Designing a minibinder for ATP synthase subunit delta

Our target is the delta subunit of the F0F1 ATP synthase from Mycoplasmopsis cynos.

Its sequence: MYQKSHASAYAVAIFDIVQEEKEDKFKKLQNEFELLKEIIDSNPEFIDYLKNDSISETTRLETIDLAFKDFDWIITNTLKVVTIRKAITYLKKIIIEYLKLSNRHLKVRYIQVVSRLSIIRKATWRYKIKITKNHT

Our starting binder, 89 residues long: SDDDDDDDDFIRYADDIALQLRQLGNQDKLRRLRAAGSSDADLERLARLQDRVLKYKYGESDMTREEYEAVDRELQALDARLEREAAAR

Structure prediction before any mutation:
């Protein structure tokens, strides 16, 4: 089930970027977002660090690059964008919502059979129509 | 409140986030290529092509689809060349 929220907007944004990638990157990103979720659950002090406005934004973004140097650029840029936008409190929910979209996408790619995917297709379809707008 | 306006606001919000994610990724690539020795002229051209692609994808472009496809092909070709040159250094 898909619902509009701040976190789901981030998840949709990430998902639409990932849809332009190869299928093996889809699986890699699913694994990396799952790992990221475990990291933030185990390290609440890192979340507190990213929320600390007494530390310059540049320094916090550089720390993300150092700490996640082996992760895909989509992972590090997600962390950077939520830091810049002061949306760190949404991060865990963003990851959960992204993983829901990713799982449904993989299901559609291999099995194209059920009408309940219409919610995901409707949101993605409106987004794709907007990015391919070139009529007239 | 209007449900159609709520859907449009959600899409615009998601588009703003996606645009920022891509802009940040583009900036990171330009910095890496500059550090790897790509010329200022090539990087300025890459940045202009990146900007035109993003404006088309996220709603601030007058380009036709044919114009977009030509810009995207040029972007992909330049990007691939600069990445090959950077890897060779």
């Amino acid at each position: 089930m898909y619902q509009k929220s701040h976190a789901s907007a981030y998840a949709v944004a990430i998902f639409d970027i990932v849809q332009e990638e190869k299928e093996d990157k889809f699986k890699k990103l699913q694994n990396e977002f799952e790992l990221l979720k475990e990291i933030i659950d185990s390290n609440p002090e890192f979340i507190d660090y990213l929320k600390n406005d007494s530390i310059s934004e540049t320094t916090r973004l550089e720390t993300i690059d150092l700490a996640f140097k082996d992760f895909d650029w989509i992972i590090t840029n997600t962390l950077k964008v939520v830091t810049i936008r002061k949306a760190i409190t949404y991060l865990k929910k963003i990851i959960i919502e992204y993983l829901k979209l990713s799982n449904r996408h993989l299901k559609v790619r291999y099995i194209q059979v059920v009408s309940r995917l219409s919610i995901i297709r409707k949101a993605t379809w409106r987004y794709k129509i907007k990015i391919t707008k070139n009529h007239t | 409140s209007d449900d159609d306006d709520d859907d449009d606001d959600f899409i615009r919000y998601a588009d703003d986030i996606a645009l920022q994610l891509r802009q940040l990724g583009n900036q990171d690539k330009l910095r890496r290529l500059r550090a790897a020795g790509s010329s200022d002229a090539d990087l300025e051209r890459l940045a202009r092509l990146q900007d035109r692609v993003l404006k088309y994808k996220y709603g601030e472009s007058d380009m036709t689809r044919e114009e977009y496809e030509a810009v995207d092909r040029e972007l992909q070709a330049l990007d691939a060349r600069l990445e090959r040159e950077a890897a060779a250094r």

The site is a mostly helical surface, with the target's Ala9, Val12, Ala13, Ile17 and Val81 forming a nonpolar patch and its Lys4, Asp16, Glu20, Lys80 and Arg85 supplying charge. The binder lays its first helix across it. All structures and binding effects here are computed, not measured, and may be mistaken. Each design mutates the best binder so far, which we call the parent.

1. We begin with isoleucine in place of both Asp4 and Leu21, glutamine in place of Asp28 and arginine in place of Lys57. Asp4 has no steady partner, Leu21 lies among the target's Ile14, Ile17, Asn77, Thr78 and Val81, and the other two form salt bridges. Predicted affinity: improved. The binder shifts, and Ile4 pairs backbones with target Lys4 while resting against Ser5 and His6. Gln28 hydrogen-bonds to target Asn77. Anchoring the binder's N-terminal loop may explain the gain, though no mutation is tested alone. All four carry forward.

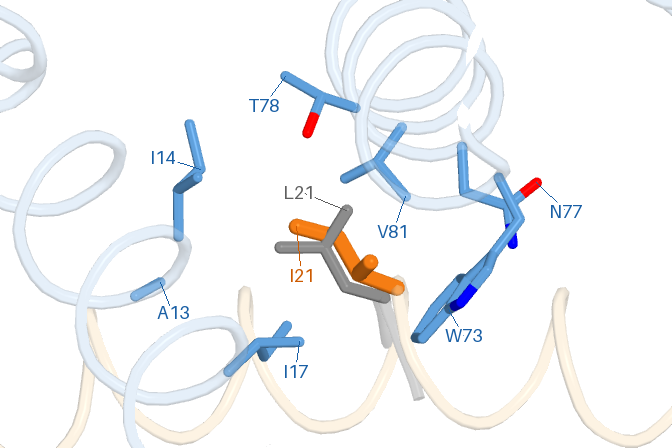
Isoleucine (orange) in place of Leu21 (gray), near target Ile17 and Val81 (blue). In every panel, a dashed line is a polar contact in that particular model; the discussion ignores those that don't recur across predictions.

2. Next, alanine goes in place of Phe10, valine in place of Gln20 and Arg22, and glutamine in place of Arg57. Phe10 covers target Lys4, Ser8, Ala9 and Val12, and Gln20 hydrogen-bonds to target Arg85. Introduced together, these give a lower predicted affinity. Ala10 reaches only Lys4, and Val20 cannot bond to Arg85; both losses plausibly contribute.

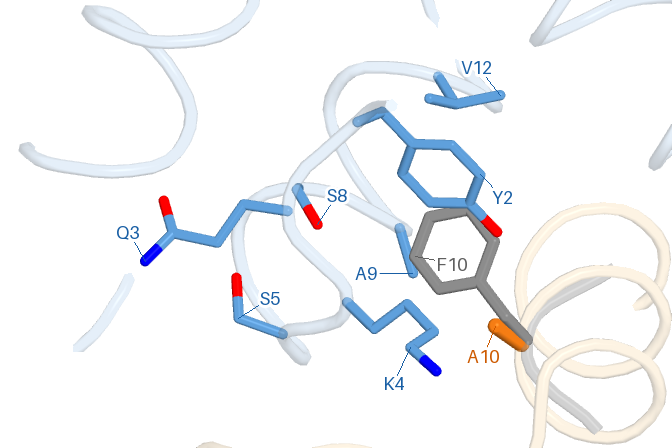
Alanine in place of Phe10, near target Lys4, Ala9 and Val12.

3. Consider glycine in place of Ile21, which touches target Ile17 and Val81, and alanine in place of Arg57, which grazes target Glu20. Placed in the parent, they shift predicted binding sharply for the worse. No reliable pose emerges, but glycine would remove nonpolar packing and could loosen the helix.

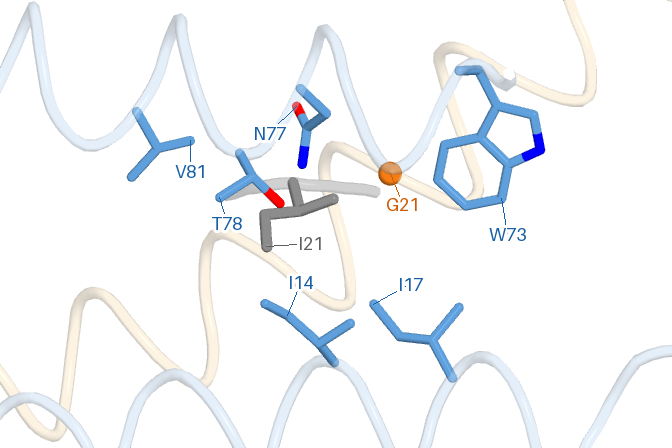
Glycine in place of Ile21, near target Ile17 and Val81.

4. Now we have aspartate in place of Phe10, threonine in place of Tyr13, tryptophan in place of Gln20 and valine in place of Arg22. The two outgoing rings both touch target Ala9. Predicted affinity: much worse. Asp10 finds no steady partner, Thr13 hardly reaches Ala9, and the loop loses backbone bonds. Uncovering the nonpolar patch probably outweighs Val22's new contact with target Trp73.

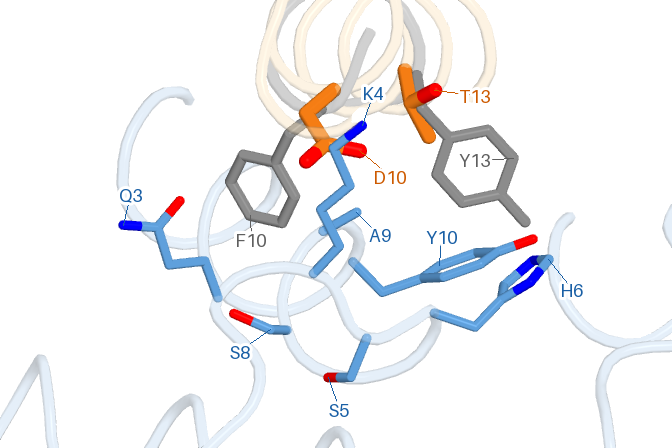
Aspartate and threonine in place of Phe10 and Tyr13, near target His6 and Ala9.

5. This design has proline in place of Ile4, leucine in place of Tyr13 and Ile17, and glutamate in place of Ala14. Ile4 bonds to the target's backbone, and the others surround its Ala9. In the binder, these mutations severely compromise modelled affinity. The loop loses several hydrogen bonds, perhaps because proline lacks an amide hydrogen and restricts the backbone. Both leucines also touch less of the target.

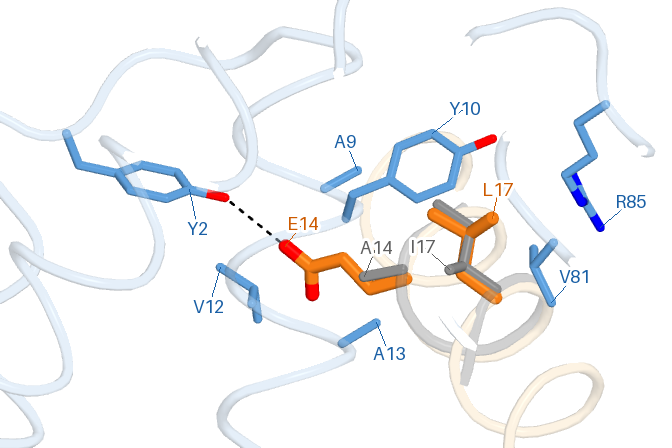
Leucine and glutamate in place of Ile17 and Ala14, near target Ala9, Val12 and Ala13.

6. Take leucine in place of Ser1, glutamate in place of Asp3 and Ile17, and lysine in place of Ile21. The first two only brush the target, while the isoleucines cover its nonpolar patch. Added to the parent, they weaken expected binding greatly. We have no trustworthy pose, but burying charges on that patch is a likely cost.

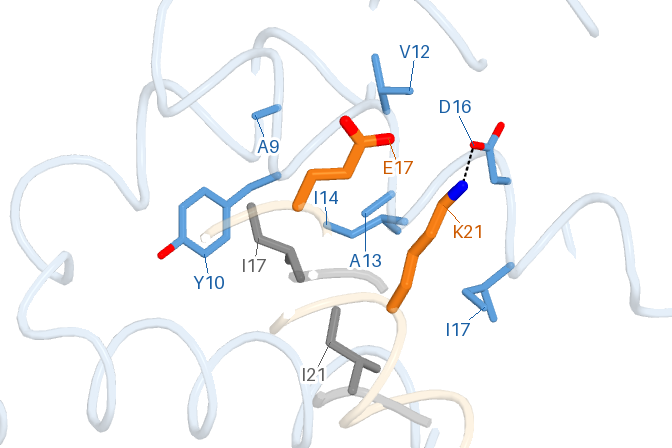
Glutamate and lysine in place of Ile17 and Ile21, near target Ala9, Ala13 and Ile17.

7. Here we see serine in place of Asp2, histidine in place of Asp7, leucine in place of Ile21 and asparagine in place of Gln28. Asp2 bonds to target His6 and Tyr90, and Asp7 forms a salt bridge with target Lys4. Predicted affinity: worse. Leu21 touches more of the target than isoleucine does, so the cause may be the lost Tyr90 bond, His6 backbone pairing and Lys4 bridge.

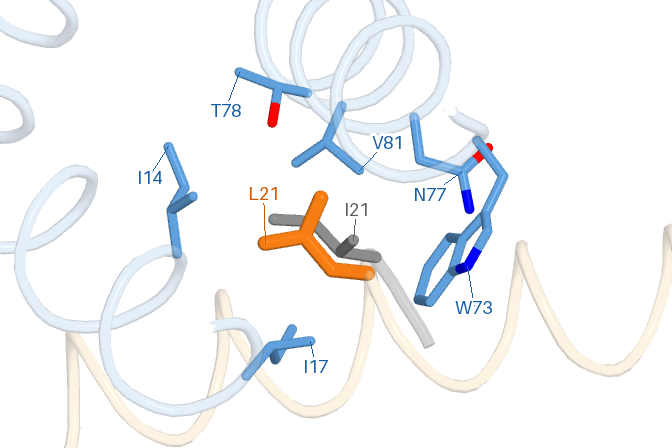
Leucine in place of Ile21, near target Ile14, Ile17 and Val81.

8. Then comes aspartate in place of Ile4, valine in place of Ile21, threonine in place of Gln28 and glutamate in place of Arg48. Ile4 lies along the target's N-terminal segment, Gln28 bonds to its Asn77, and Arg48 has no steady contact. The resulting binder has reduced computed affinity. Val21 keeps isoleucine's packing partners, but Asp4 disengages and the loop's backbone bonds go, again suggesting that the loop matters.

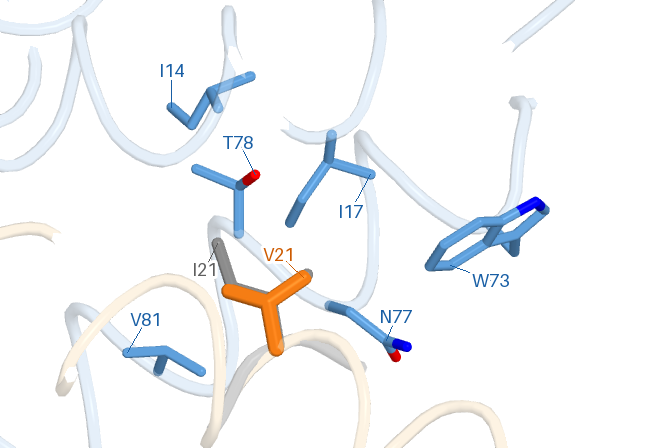
Valine in place of Ile21, near target Ile17, Asn77 and Val81.

9. We turn to leucine in place of Phe10, isoleucine in place of Tyr13, asparagine in place of Asp16 and phenylalanine in place of Arg22. The outgoing rings span the target from Lys4 to Val12. In the parent, this set moves predicted binding steeply downward. Phe22 gains target Trp73, but Leu10 loses target Ser8 and Val12, and Ile13 keeps only Ala9. Smaller hydrophobic side chains seem to cover too little here.

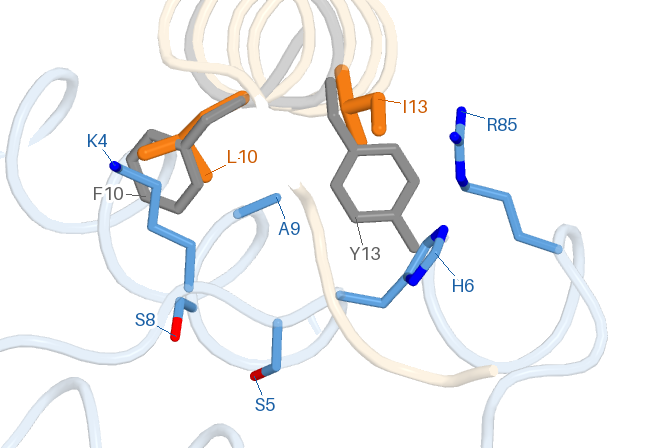
Leucine and isoleucine in place of Phe10 and Tyr13, near target His6 and Ala9, with the parent overlaid on the new pose.

10. Next is glycine in place of Ser1, phenylalanine in place of Ile4, tryptophan in place of Tyr13 and methionine in place of Gln28. The first three lie by target His6, and Gln28 bonds to target Asn77. Modelled affinity: lower. Phe4 preserves the backbone pairing, but the binder shifts and loses hydrogen bonds to target Asn77, Lys4 and Asp16, which may explain the decline.

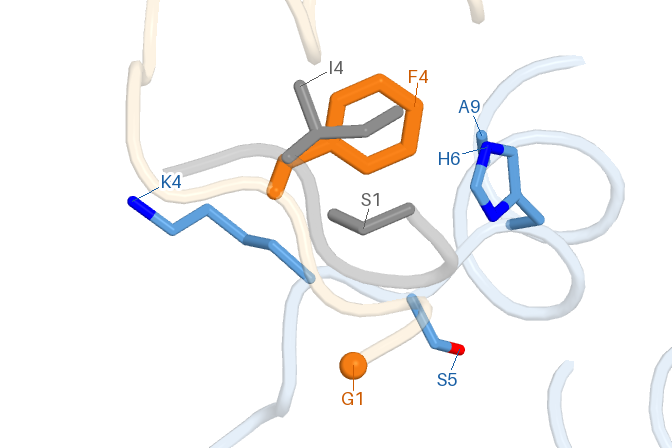
Phenylalanine and glycine in place of Ile4 and Ser1, near target Lys4 and His6, with the parent overlaid on the new pose.

11. Now take arginine in place of Ala18, which sits against target Ala13 and Ile17, and methionine in place of Gln76, which has no steady partner. Introduced into the binder, they compromise predicted affinity. Arg18 gains a salt bridge to target Asp16, but binder Tyr58 loses its bond to that residue. The long side chain may crowd a snug spot.

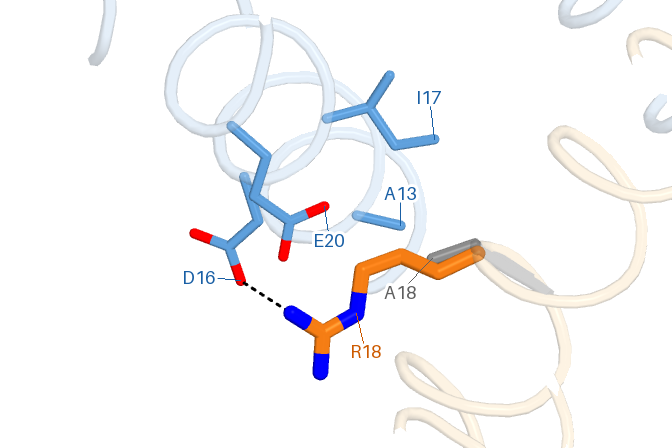
Arginine in place of Ala18, near target Ala13, Asp16 and Ile17.

12. This design puts valine in place of Ile4, isoleucine in place of Asp16, phenylalanine in place of Leu24 and asparagine in place of Gln76. Ile4 pairs with target Lys4, and Leu24 meets target Asn77 and Lys80. Together they shift computed binding unfavorably. Phe24 adds target Leu61, Val81 and Ile84, yet Val4 loses the backbone pairing, possibly the greater effect.

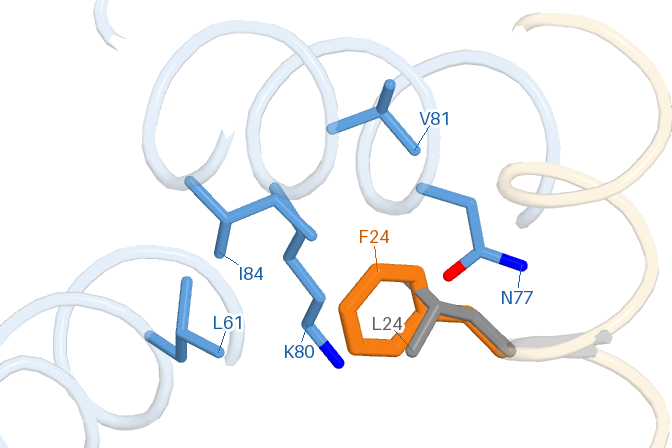
Phenylalanine in place of Leu24, near target Leu61, Lys80 and Ile84.

13. Consider glutamate in place of Tyr13, which touches target His6, Ala9 and Tyr10, and arginine in place of Leu24, beside target Asn77 and Lys80. Predicted affinity: improved. Glu13 hydrogen-bonds to His6 and still touches Ala9. Arg24 reaches target Ile84, despite the like charge of Lys80 nearby, and Ile21 gains target Asn77 and Thr78. The new bond, the wider packing or both could be responsible. This becomes the parent.

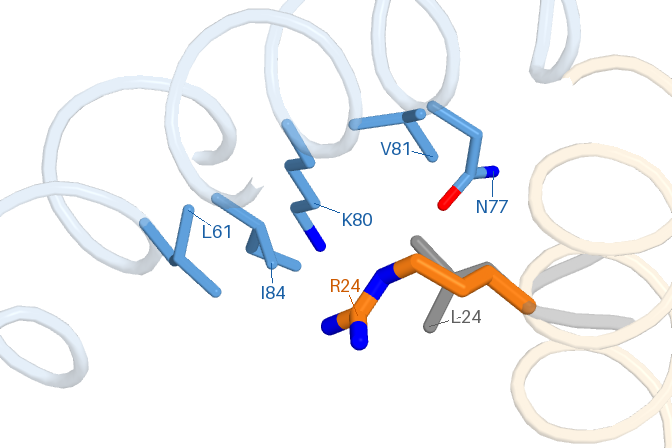
Arginine in place of Leu24, near target Asn77, Lys80 and Ile84, with the earlier binder overlaid on the new pose.

14. Here is leucine in place of Asp5, whose backbone bonds to target Lys4, and alanine in place of Arg52, which has no steady contact. With them, the binder's expected affinity is roughly conserved. Leu5 takes over Ile4's backbone pairing with Lys4, so the loop seems to trade one grip for another. We keep the parent.

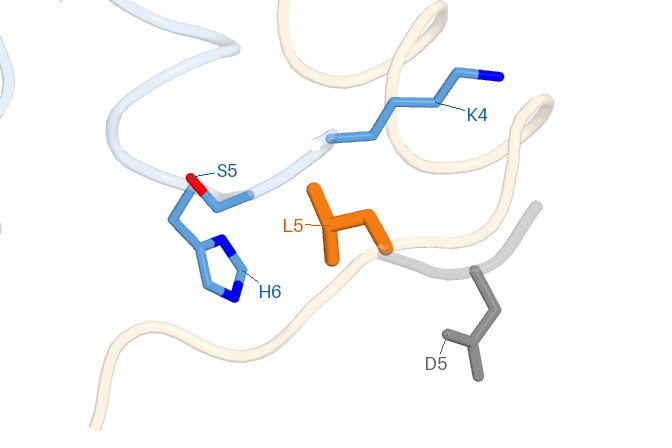
Leucine in place of Asp5, near target Lys4, Ser5 and His6.

15. Now comes asparagine in place of Glu13, leucine in place of Ala18, glutamate in place of Arg57 and isoleucine in place of Tyr58. Their target partners include His6, Ala13, Glu20 and Asp16, respectively. Placed in the parent, they make predicted binding far weaker. The hydrogen bonds to His6 and Asp16 vanish, and the salt bridge to Glu20 becomes a meeting of negative charges. These costs probably add up.

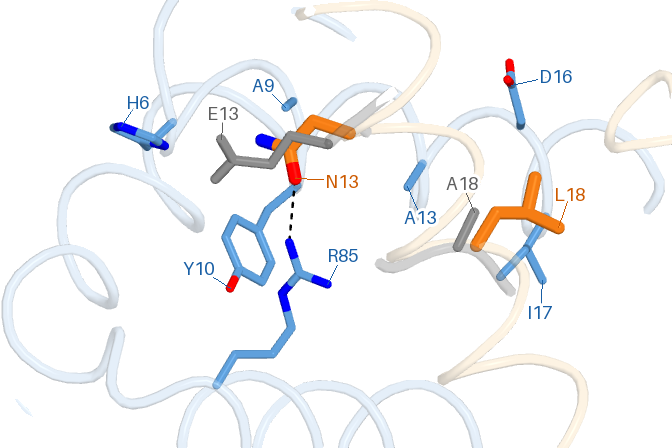
Asparagine and leucine in place of Glu13 and Ala18, near target His6, Ala13 and Arg85.

16. Take lysine in place of Ala14, which touches target Ala9 and Val12, and glutamate in place of Gln20, which bonds to target Arg85. Predicted affinity: about the same. Lys14 forms a salt bridge with target Asp16, and the new glutamate forms one with Arg85. Perhaps these only repay the cost of stripping water from the charges. The parent stays.

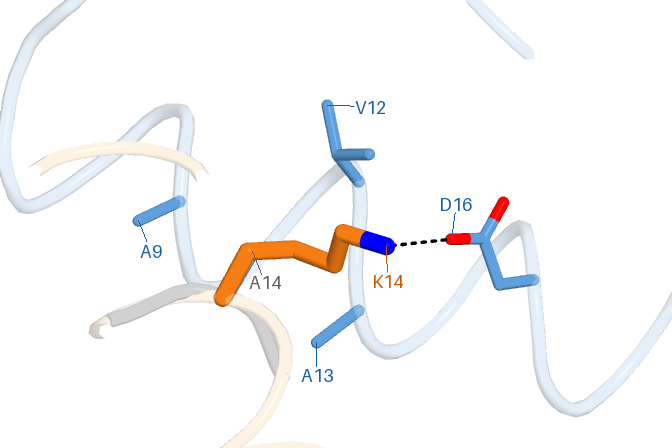
Lysine in place of Ala14, near target Val12 and Asp16.

The best by prediction is therefore design 13, which differs from the start in carrying Ile4, Glu13, Ile21, Arg24, Gln28 and Arg57.

Its sequence: SDDIDDDDDFIREADDIALQIRQRGNQQKLRRLRAAGSSDADLERLARLQDRVLKYRYGESDMTREEYEAVDRELQALDARLEREAAAR

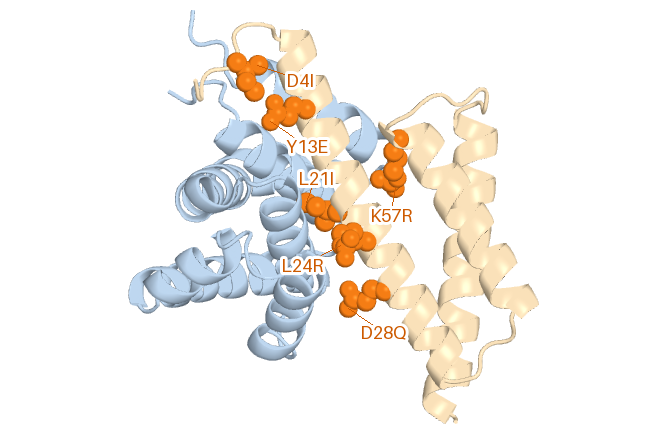
The final complex, with the target pale blue, the binder pale orange and side chains that differ from the start as orange spheres.

So what does this target want? The mutations come in groups, so lessons about single positions are inferences. The predictions favor a nonpolar face on the binder's first helix: an aromatic ring at 10, isoleucines at 17 and 21, and a small residue at 18. They also favor a loop paired with the target's backbone at Lys4 and His6, supported by the binder's Ile4 and acidic residues at 2 and 7.

Around that core, they favor the binder's Glu13, Gln20, Gln28, Arg57 and Tyr58 as polar partners for the target's His6, Arg85, Asn77, Glu20 and Asp16, respectively, along with a long arginine at 24. Lysine at 14 and glutamate at 20 are tolerated together. The predictions argue against charging or shrinking the nonpolar core, loosening the loop, or placing an acid opposite target Glu20, and an extra salt bridge alone is no reason to expect tighter binding.